Client: The target is a DUF1232 domain-containing protein from Pseudomonadota: MTSIYFEDLAERYSSEIDDLRSDSEGKDVLKKRLQEKRQSFEYLMPMLEEAPEMVAPAFHGAFKLNDRKMLDKASRSTPGMPGFPRWKELAKTLVIAPWALPLIDACLNADEADGDAFLVTTVVLEWLLTEDLRRPQAASAVDDEDEDDSEDLSESGEGWMSEQGFDAIDR

The starting nanobody, numbered sequentially, is: QLQLVESGGGLVQAGGSLRLSCTASGSVYLMGWFRQGPGKEREFVASIGRRSDKRYYVDSVKGRFTISRDNAKNTLYLQMNSLKSEDTAVYYCAAIVSLSSGGFDHWGKGTRVTVSS

The predicted pose of the binder on its target:
């Protein structure tokens, strides 16, 4: 399962994203607050190791995650231990938004070792945030946990075999 | 609520040194120094982590300035060496107190540093 490192950190990360999302009136201000964090990004470099959950939100939405096996393996490890990949290796599996490239450079320039571990940690946190949407997940709602079987009122496109990819039967 | 009080500013000749202090009245996540020169926008100088000695500096002060802290006294320091006339500014202590702020959200009143030729 997830390591103690990622269990603790993922909970704090999820709380940080939730705190950034809503103001005191419940308005969704996530986009605005993420932009503010990105504008102040360089000032946060001392926290890469000690409080990655404070810095990682700057990358929210920056990555498309493709290698679930590598991410699952990384989530069971901790920086510096077997199973925790180098940034260079993980980055080859990602689609990275162009706006995130200067932020990535800032992390690596601030401290190569801490920046490398932080960037890997950040991608794993984003992946776990997606997996957390399935809690309590082994249950029916999100089994194998990313199948679309479970989201149904509008049921897996069942209502429309006609138009969707498997609905090629009918015009 | 949170108070940040700077001290240690003054007049110094180019090539000289000064040490600034900032005492915080409560807990913070990150502390740092900013400065505002005559007719300029406020700019970042340095920041330091709360638990680690990890430090970050703007390029123009690297090698000349050292940020540090004393957690027992809840005090932040900026040692400024090899001062240049372009270092003339009001120096502000700043802190990140709120997780949701996105940046530094508390500021001191500043301490003036003048570097003469």
């Amino acid at each position: 399962m997830t390591s103690i490192y990622f269990e603790d950190l993922a909970e704090r990360y999820s709380s940080e994203i939730d705190d950034l999302r809503s103001d005191s009136e419940g308005k969704d201000v996530l986009k605005k607050r993420l932009q503010e964090k990105r504008q102040s990004f360089e000032y946060l470099m001392p926290m890469l190791e000690e409080a990655p959950e404070m810095v990682a939100p700057a990358f929210h939405g920056a990555f498309k995650l493709n290698d679930r096996k590598m991410l699952d393996k990384a989530s069971r490890s901790t920086p510096g231990m077997p199973g925790f990949p180098r940034w260079k290796e993980l980055a080859k599996t990602l689609v990275i938004a162009p706006w995130a490239l200067p932020l990535i450079d800032a992390c690596l320039n601030a401290d190569e070792a801490d920046g490398d571990a932080f960037l890997v940690t950040t991608v794993v946190l984003e992946w776990l945030l997606t997996e957390d949407l399935r809690r309590p997940q082994a249950a029916s709602a999100v089994d194998d946990e990313d199948e679309d079987d479970s989201e149904d009122l509008s049921e897996s496109g069942e209502g429309w075999m006609s138009e969707q990819g498997f609905d090629a039967i009918d015009r | 609520q949170l108070q940040l009080v700077e001290s240690g500013g003054g007049l110094v000749q180019a090539g000289g040194s000064l040490r600034l202090s900032c005492t915080a009245s409560g807990s913070v996540y990150l502390m740092g120094w900013f400065r505002q020169g005559p007719g300029k926008e406020r700019e970042f100088v340095a920041s330091i982590g709360r638990r680690s000695d990890k430090r970050y500096y703007v390029d123009s002060v690297k090698g000349r300035f050292t940020i540090s802290r004393d957690n027992a006294k809840n005090t932040l320091y900026l040692q400024m060496n090899s001062l240049k006339s372009e270092d003339t500014a009001v120096y502000y202590c700043a802190a990140i107190v709120s997780l949701s702020s996105g940046g530094f959200d508390h500021w001191g009143k500043g301490t003036r540093v003048t570097v003469s030729s």

Consultant: All structures and outcomes here are computed predictions, not laboratory measurements.

Client: What do L30W and Y56V do to the binder?

Consultant: Together they are expected to hurt badly. Binder L30 rests against target L44, P46 and M47, and binder Y56 covers target E42, M45 and P46. The mutant has no reliable placement. Tryptophan may crowd one spot while valine underfills the other, but their effects can't be separated.

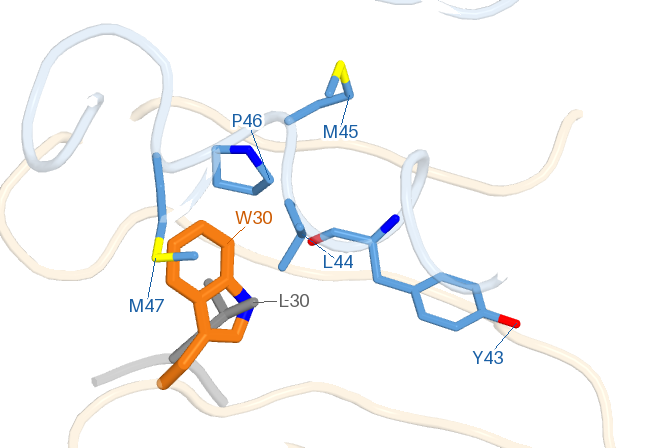
L30W is overlaid on the earlier pose near target L44, P46 and M47, with the old side chain gray, the new orange and target residues blue. The close-ups each come from a single predicted structure, whose polar contacts are dashed; the text counts only contacts that most of the models share.

Client: What about Y29L?

Consultant: It is expected to help, and it carries forward. Tyrosine grazes target M47 and M54, and leucine only M47, so the contacts don't explain the gain.

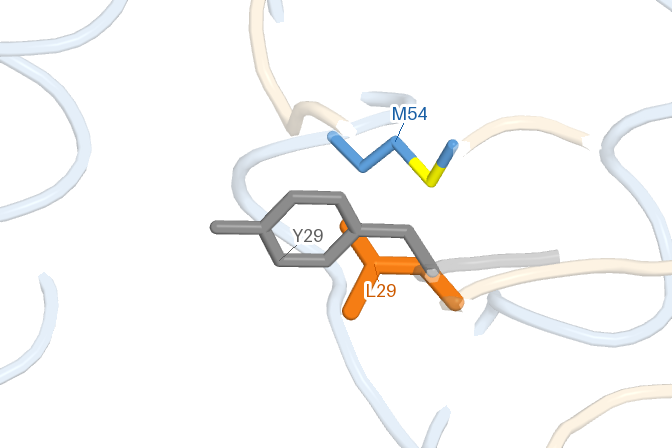
Y29L appears beside target M54.

Client: And F104W on that background?

Consultant: Affinity is expected to fall sharply. Binder F104 lies against target Y43, an aromatic pairing. With tryptophan the binding arrangement is uncertain, perhaps because the larger ring doesn't fit.

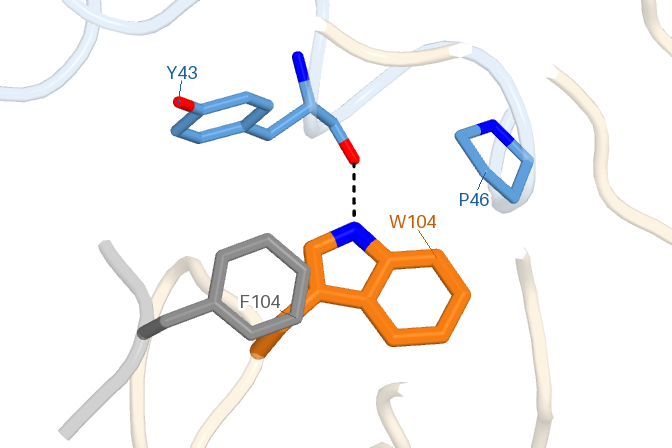
F104W is shown with target Y43 and P46.

Client: How does I48L with K54W fare?

Consultant: This design is expected to hurt greatly. Binder I48 only brushes target P46, while binder K54 leans on that proline and forms salt bridges with target D111 and D114. Tryptophan removes the charge, but with paired mutations and no dependable pose, the cause stays open.

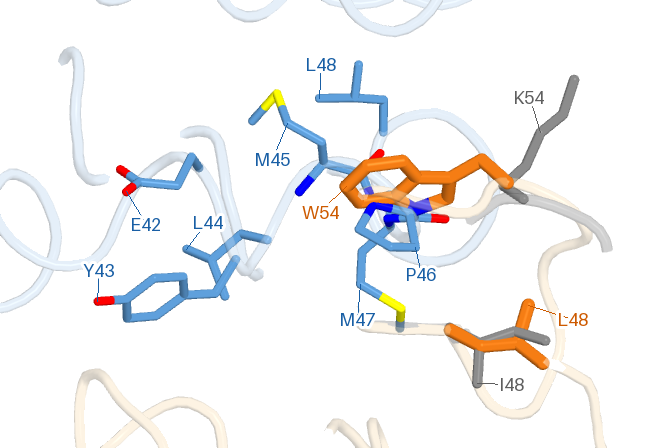
K54W and I48L are overlaid on the earlier pose along target E42 through L48.

Client: What happens with G49L and S100K?

Consultant: They are expected to reduce affinity steeply. Binder G49 sits close to target P46, M47 and E50, where a side chain may lack room, and binder S100 meets target D19. Lysine could in principle suit that acid, but no convincing complex emerges.

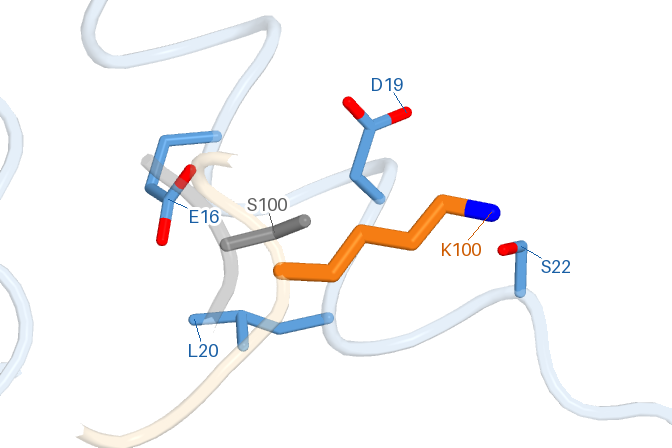
S100K is shown near target E16, D19 and L20.

Client: And G49E with S100G?

Consultant: These too are expected to hurt badly, leaving the pose unresolved. Glutamate would bring bulk and negative charge near target E50, while glycine removes the binder's side chain beside target D19. Either could matter.

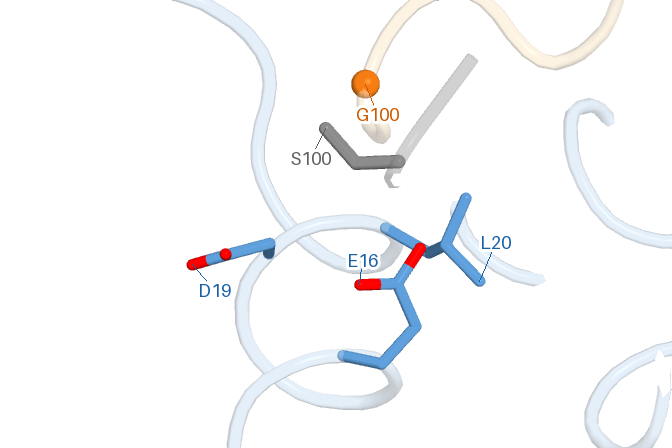
S100G is overlaid on the earlier pose by target E16, D19 and L20.

Client: What does K54G do alone?

Consultant: It is expected to reduce affinity greatly, and the binder can't be placed reliably. Glycine offers neither lysine's hydrocarbon stretch for target P46 nor its charge for target D111 and D114, which may matter when nothing compensates.

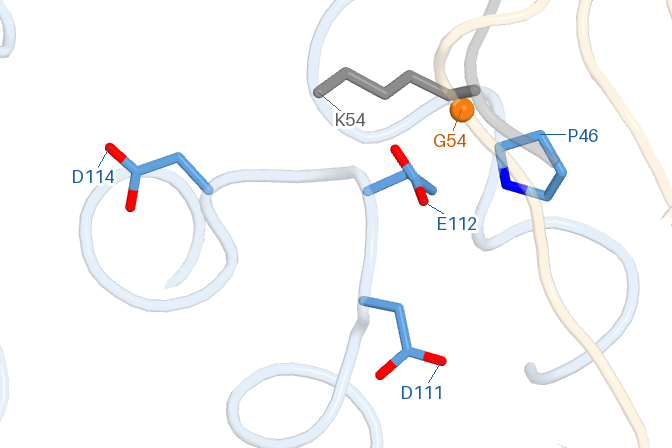
K54G appears with target P46, D111, E112 and D114.

Client: Suppose K54G comes with G102P.

Consultant: Affinity is expected to stay about level with the best design so far, so neither is kept. Binder G102 skims target E36 and K37, whereas proline settles against E36. The lysine's salt bridges go, as do binder S52's hydrogen bonds to target E50, but binder R55 gains a backbone hydrogen bond to target E112. Proline apparently offsets K54G, possibly by stiffening its own loop.

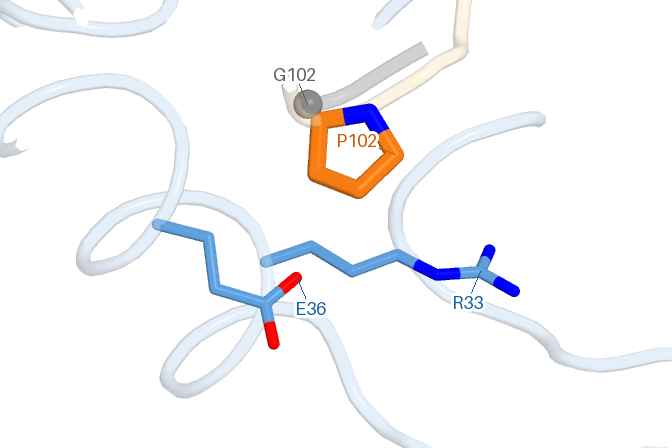
G102P is shown beside target R33 and E36.

Client: What about G49L with S100N?

Consultant: The pair is expected to hurt severely, with no trustworthy pose. Asparagine is a modest change beside target D19, so suspicion falls on leucine crowding target P46, M47 and E50, though it isn't tested alone.

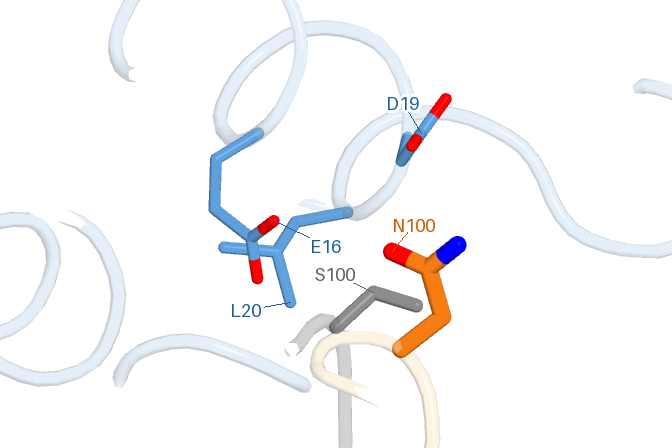
S100N is overlaid on the earlier pose near target E16, D19 and L20.

Client: And K54Y?

Consultant: It is expected to reduce affinity sharply. The pose is uncertain, but a bulky, neutral ring may be a poor substitute for a flexible cation between target P46 and the acidic D111 and D114.

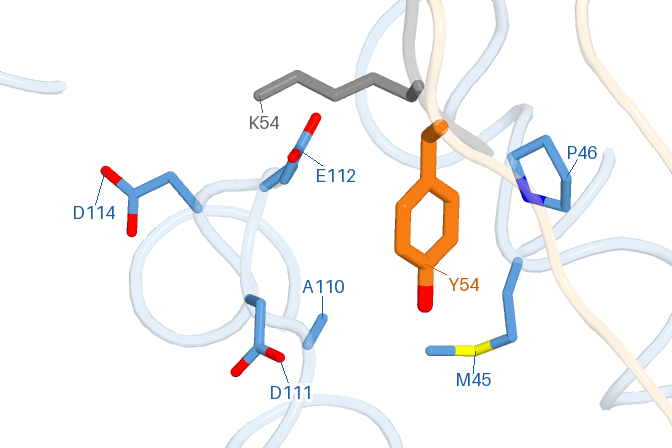
K54Y appears among target P46, D111 and D114.

Client: How about G49D with Y56L?

Consultant: They are expected to hurt greatly, and no clear complex forms. Aspartate might repel target E50, and leucine lacks the flat ring that covers target E42, M45, P46 and A110. Neither can be singled out.

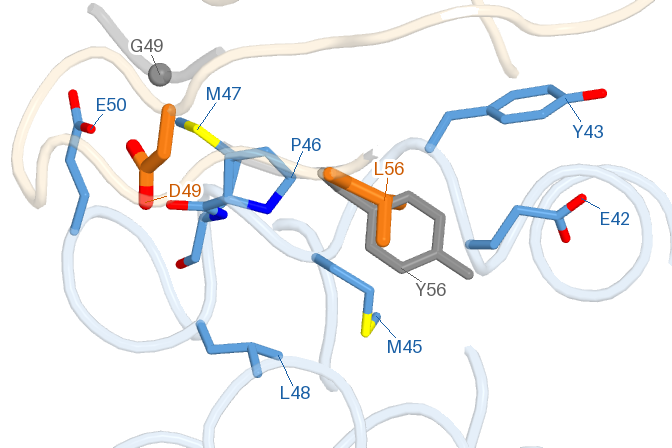
Y56L and G49D are overlaid on the earlier pose near target E42, M45, P46 and E50.

Client: What of L29I with Y56F?

Consultant: This design is expected to hurt, though less drastically. Binder position 29 trades a glancing contact with target M47 for packing against target M54, and phenylalanine keeps tyrosine's partners. The lost hydroxyl or isoleucine's branching could be responsible; the contacts don't say.

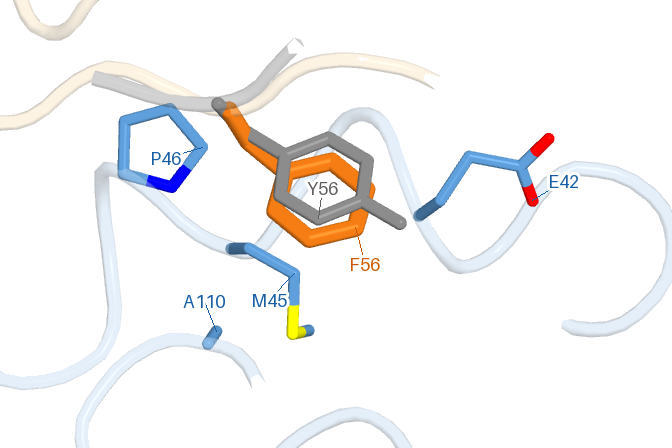
Y56F is shown with target E42, M45, P46 and A110.

Client: What does G102V do?

Consultant: It is expected to enhance affinity, and joins Y29L in the best design so far. Where glycine hardly reaches target E36 and K37, valine nestles against target R33 and E36, probably using the hydrocarbon portions of those charged side chains. That seems to outweigh losing binder S52's hydrogen bonds to target E50.

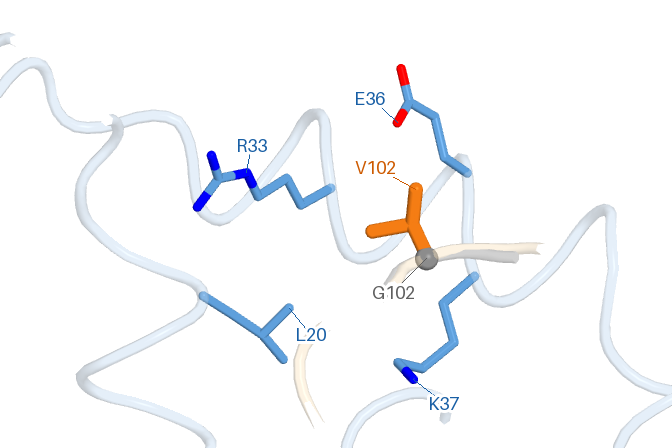
G102V appears with target L20, R33, E36 and K37.

Client: And K54S from there?

Consultant: Little change is expected, so lysine stays. Serine still touches target P46 but loses the salt bridge to target D114, and binder R51 loses contacts with target E50. Meanwhile binder R55 gains a salt bridge and backbone hydrogen bond to target E112, plausibly compensating on the same acidic patch.

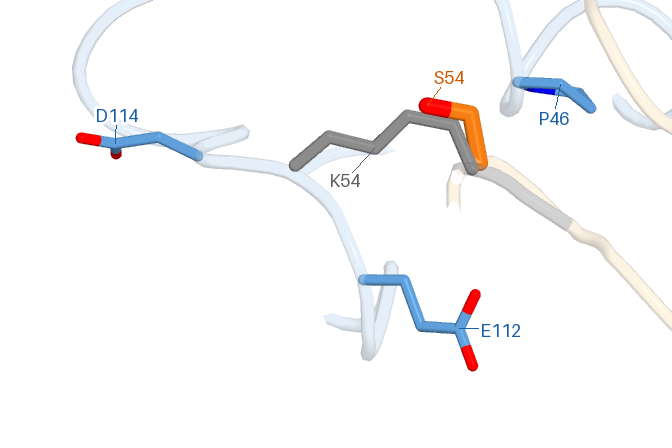
K54S is shown near target P46, E112 and D114.

Client: What about S52P with R55T?

Consultant: The pair is expected to help, and both carry forward. Binder position 52 has no lasting target contact either way, and position 55 only grazes target P46. Packing against target E50 passes from binder R51 to R50. The loop may be reshaped, but neither mutation earns separate credit.

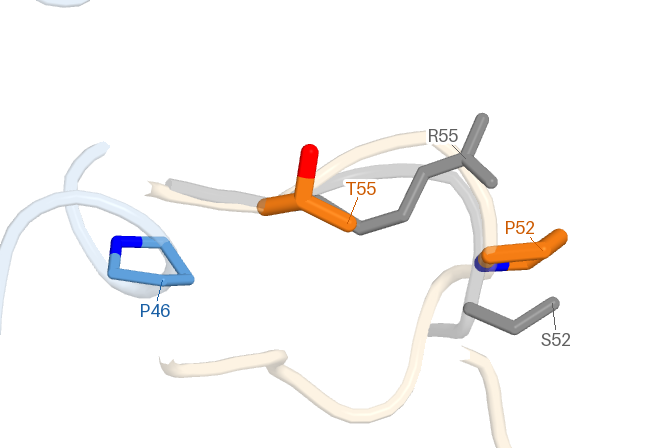
R55T and S52P appear with target P46.

Client: How does L99F fare?

Consultant: Predicted affinity is essentially unchanged, so leucine remains. It already contacts target E16 and M54. Phenylalanine also reaches target A51 and E53, but touching more surface brings no evident benefit.

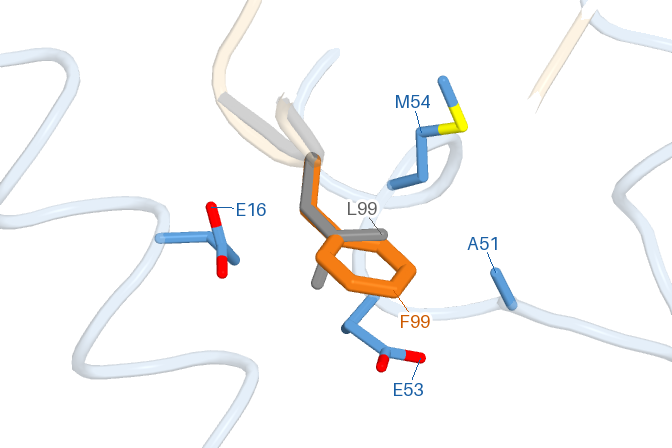
L99F is shown among target E16, A51, E53 and M54.

Client: And K54M?

Consultant: It is expected to reduce affinity. Methionine keeps target P46 and adds target E49, E112 and A113, but the D114 salt bridge disappears, as does binder Y56's contact with target A110. Neutral packing seems a poor trade here, perhaps especially with binder R55 no longer available to compensate.

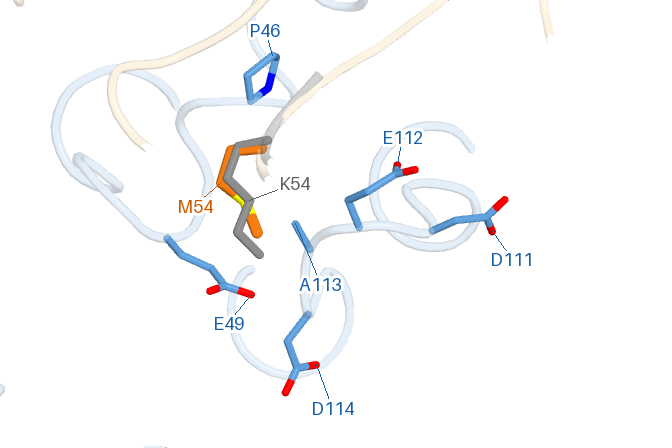
K54M appears with target P46, E49, E112, A113 and D114.

Client: Which design is best overall?

Consultant: The one combining Y29L, S52P, R55T and G102V, which has a confidently modelled interface and is expected to enhance affinity greatly over the start: QLQLVESGGGLVQAGGSLRLSCTASGSVLLMGWFRQGPGKEREFVASIGRRPDKTYYVDSVKGRFTISRDNAKNTLYLQMNSLKSEDTAVYYCAAIVSLSSVGFDHWGKGTRVTVSS

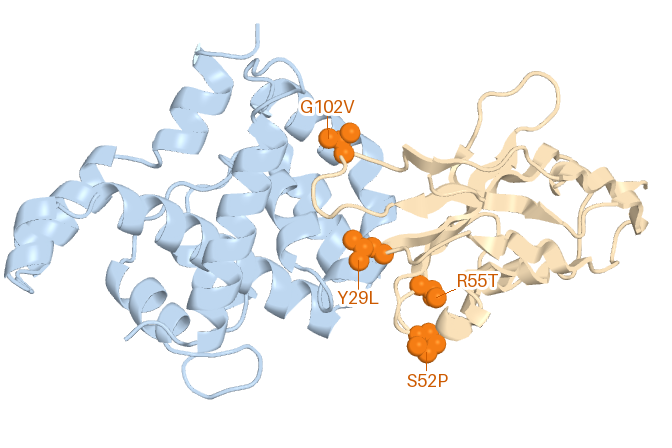
The final complex shows the target pale blue, the binder pale orange and the side chains changed from the start as orange spheres.

Client: What does this target want from a binder?

Consultant: The predictions favor hydrophobic and aromatic cover for the target helix from E42 to M47: binder F34, F44 and F104 around target Y43, and binder L30 and Y56 around target P46. Nearby acids favor positive partners, with binder R50, R51 and K54 pairing with target E50, E49 and D114 respectively. Binder L99 suffices against target E16 and M54.

On the binder, they also favor leucine at 29, valine at 102 against target R33 and E36, and P52 together with T55. They argue against tryptophan at 104 and against removing K54's charge without a compensating contact. Keeping G49, L30, Y56 and S100 looks prudent, although that evidence comes only from paired mutations.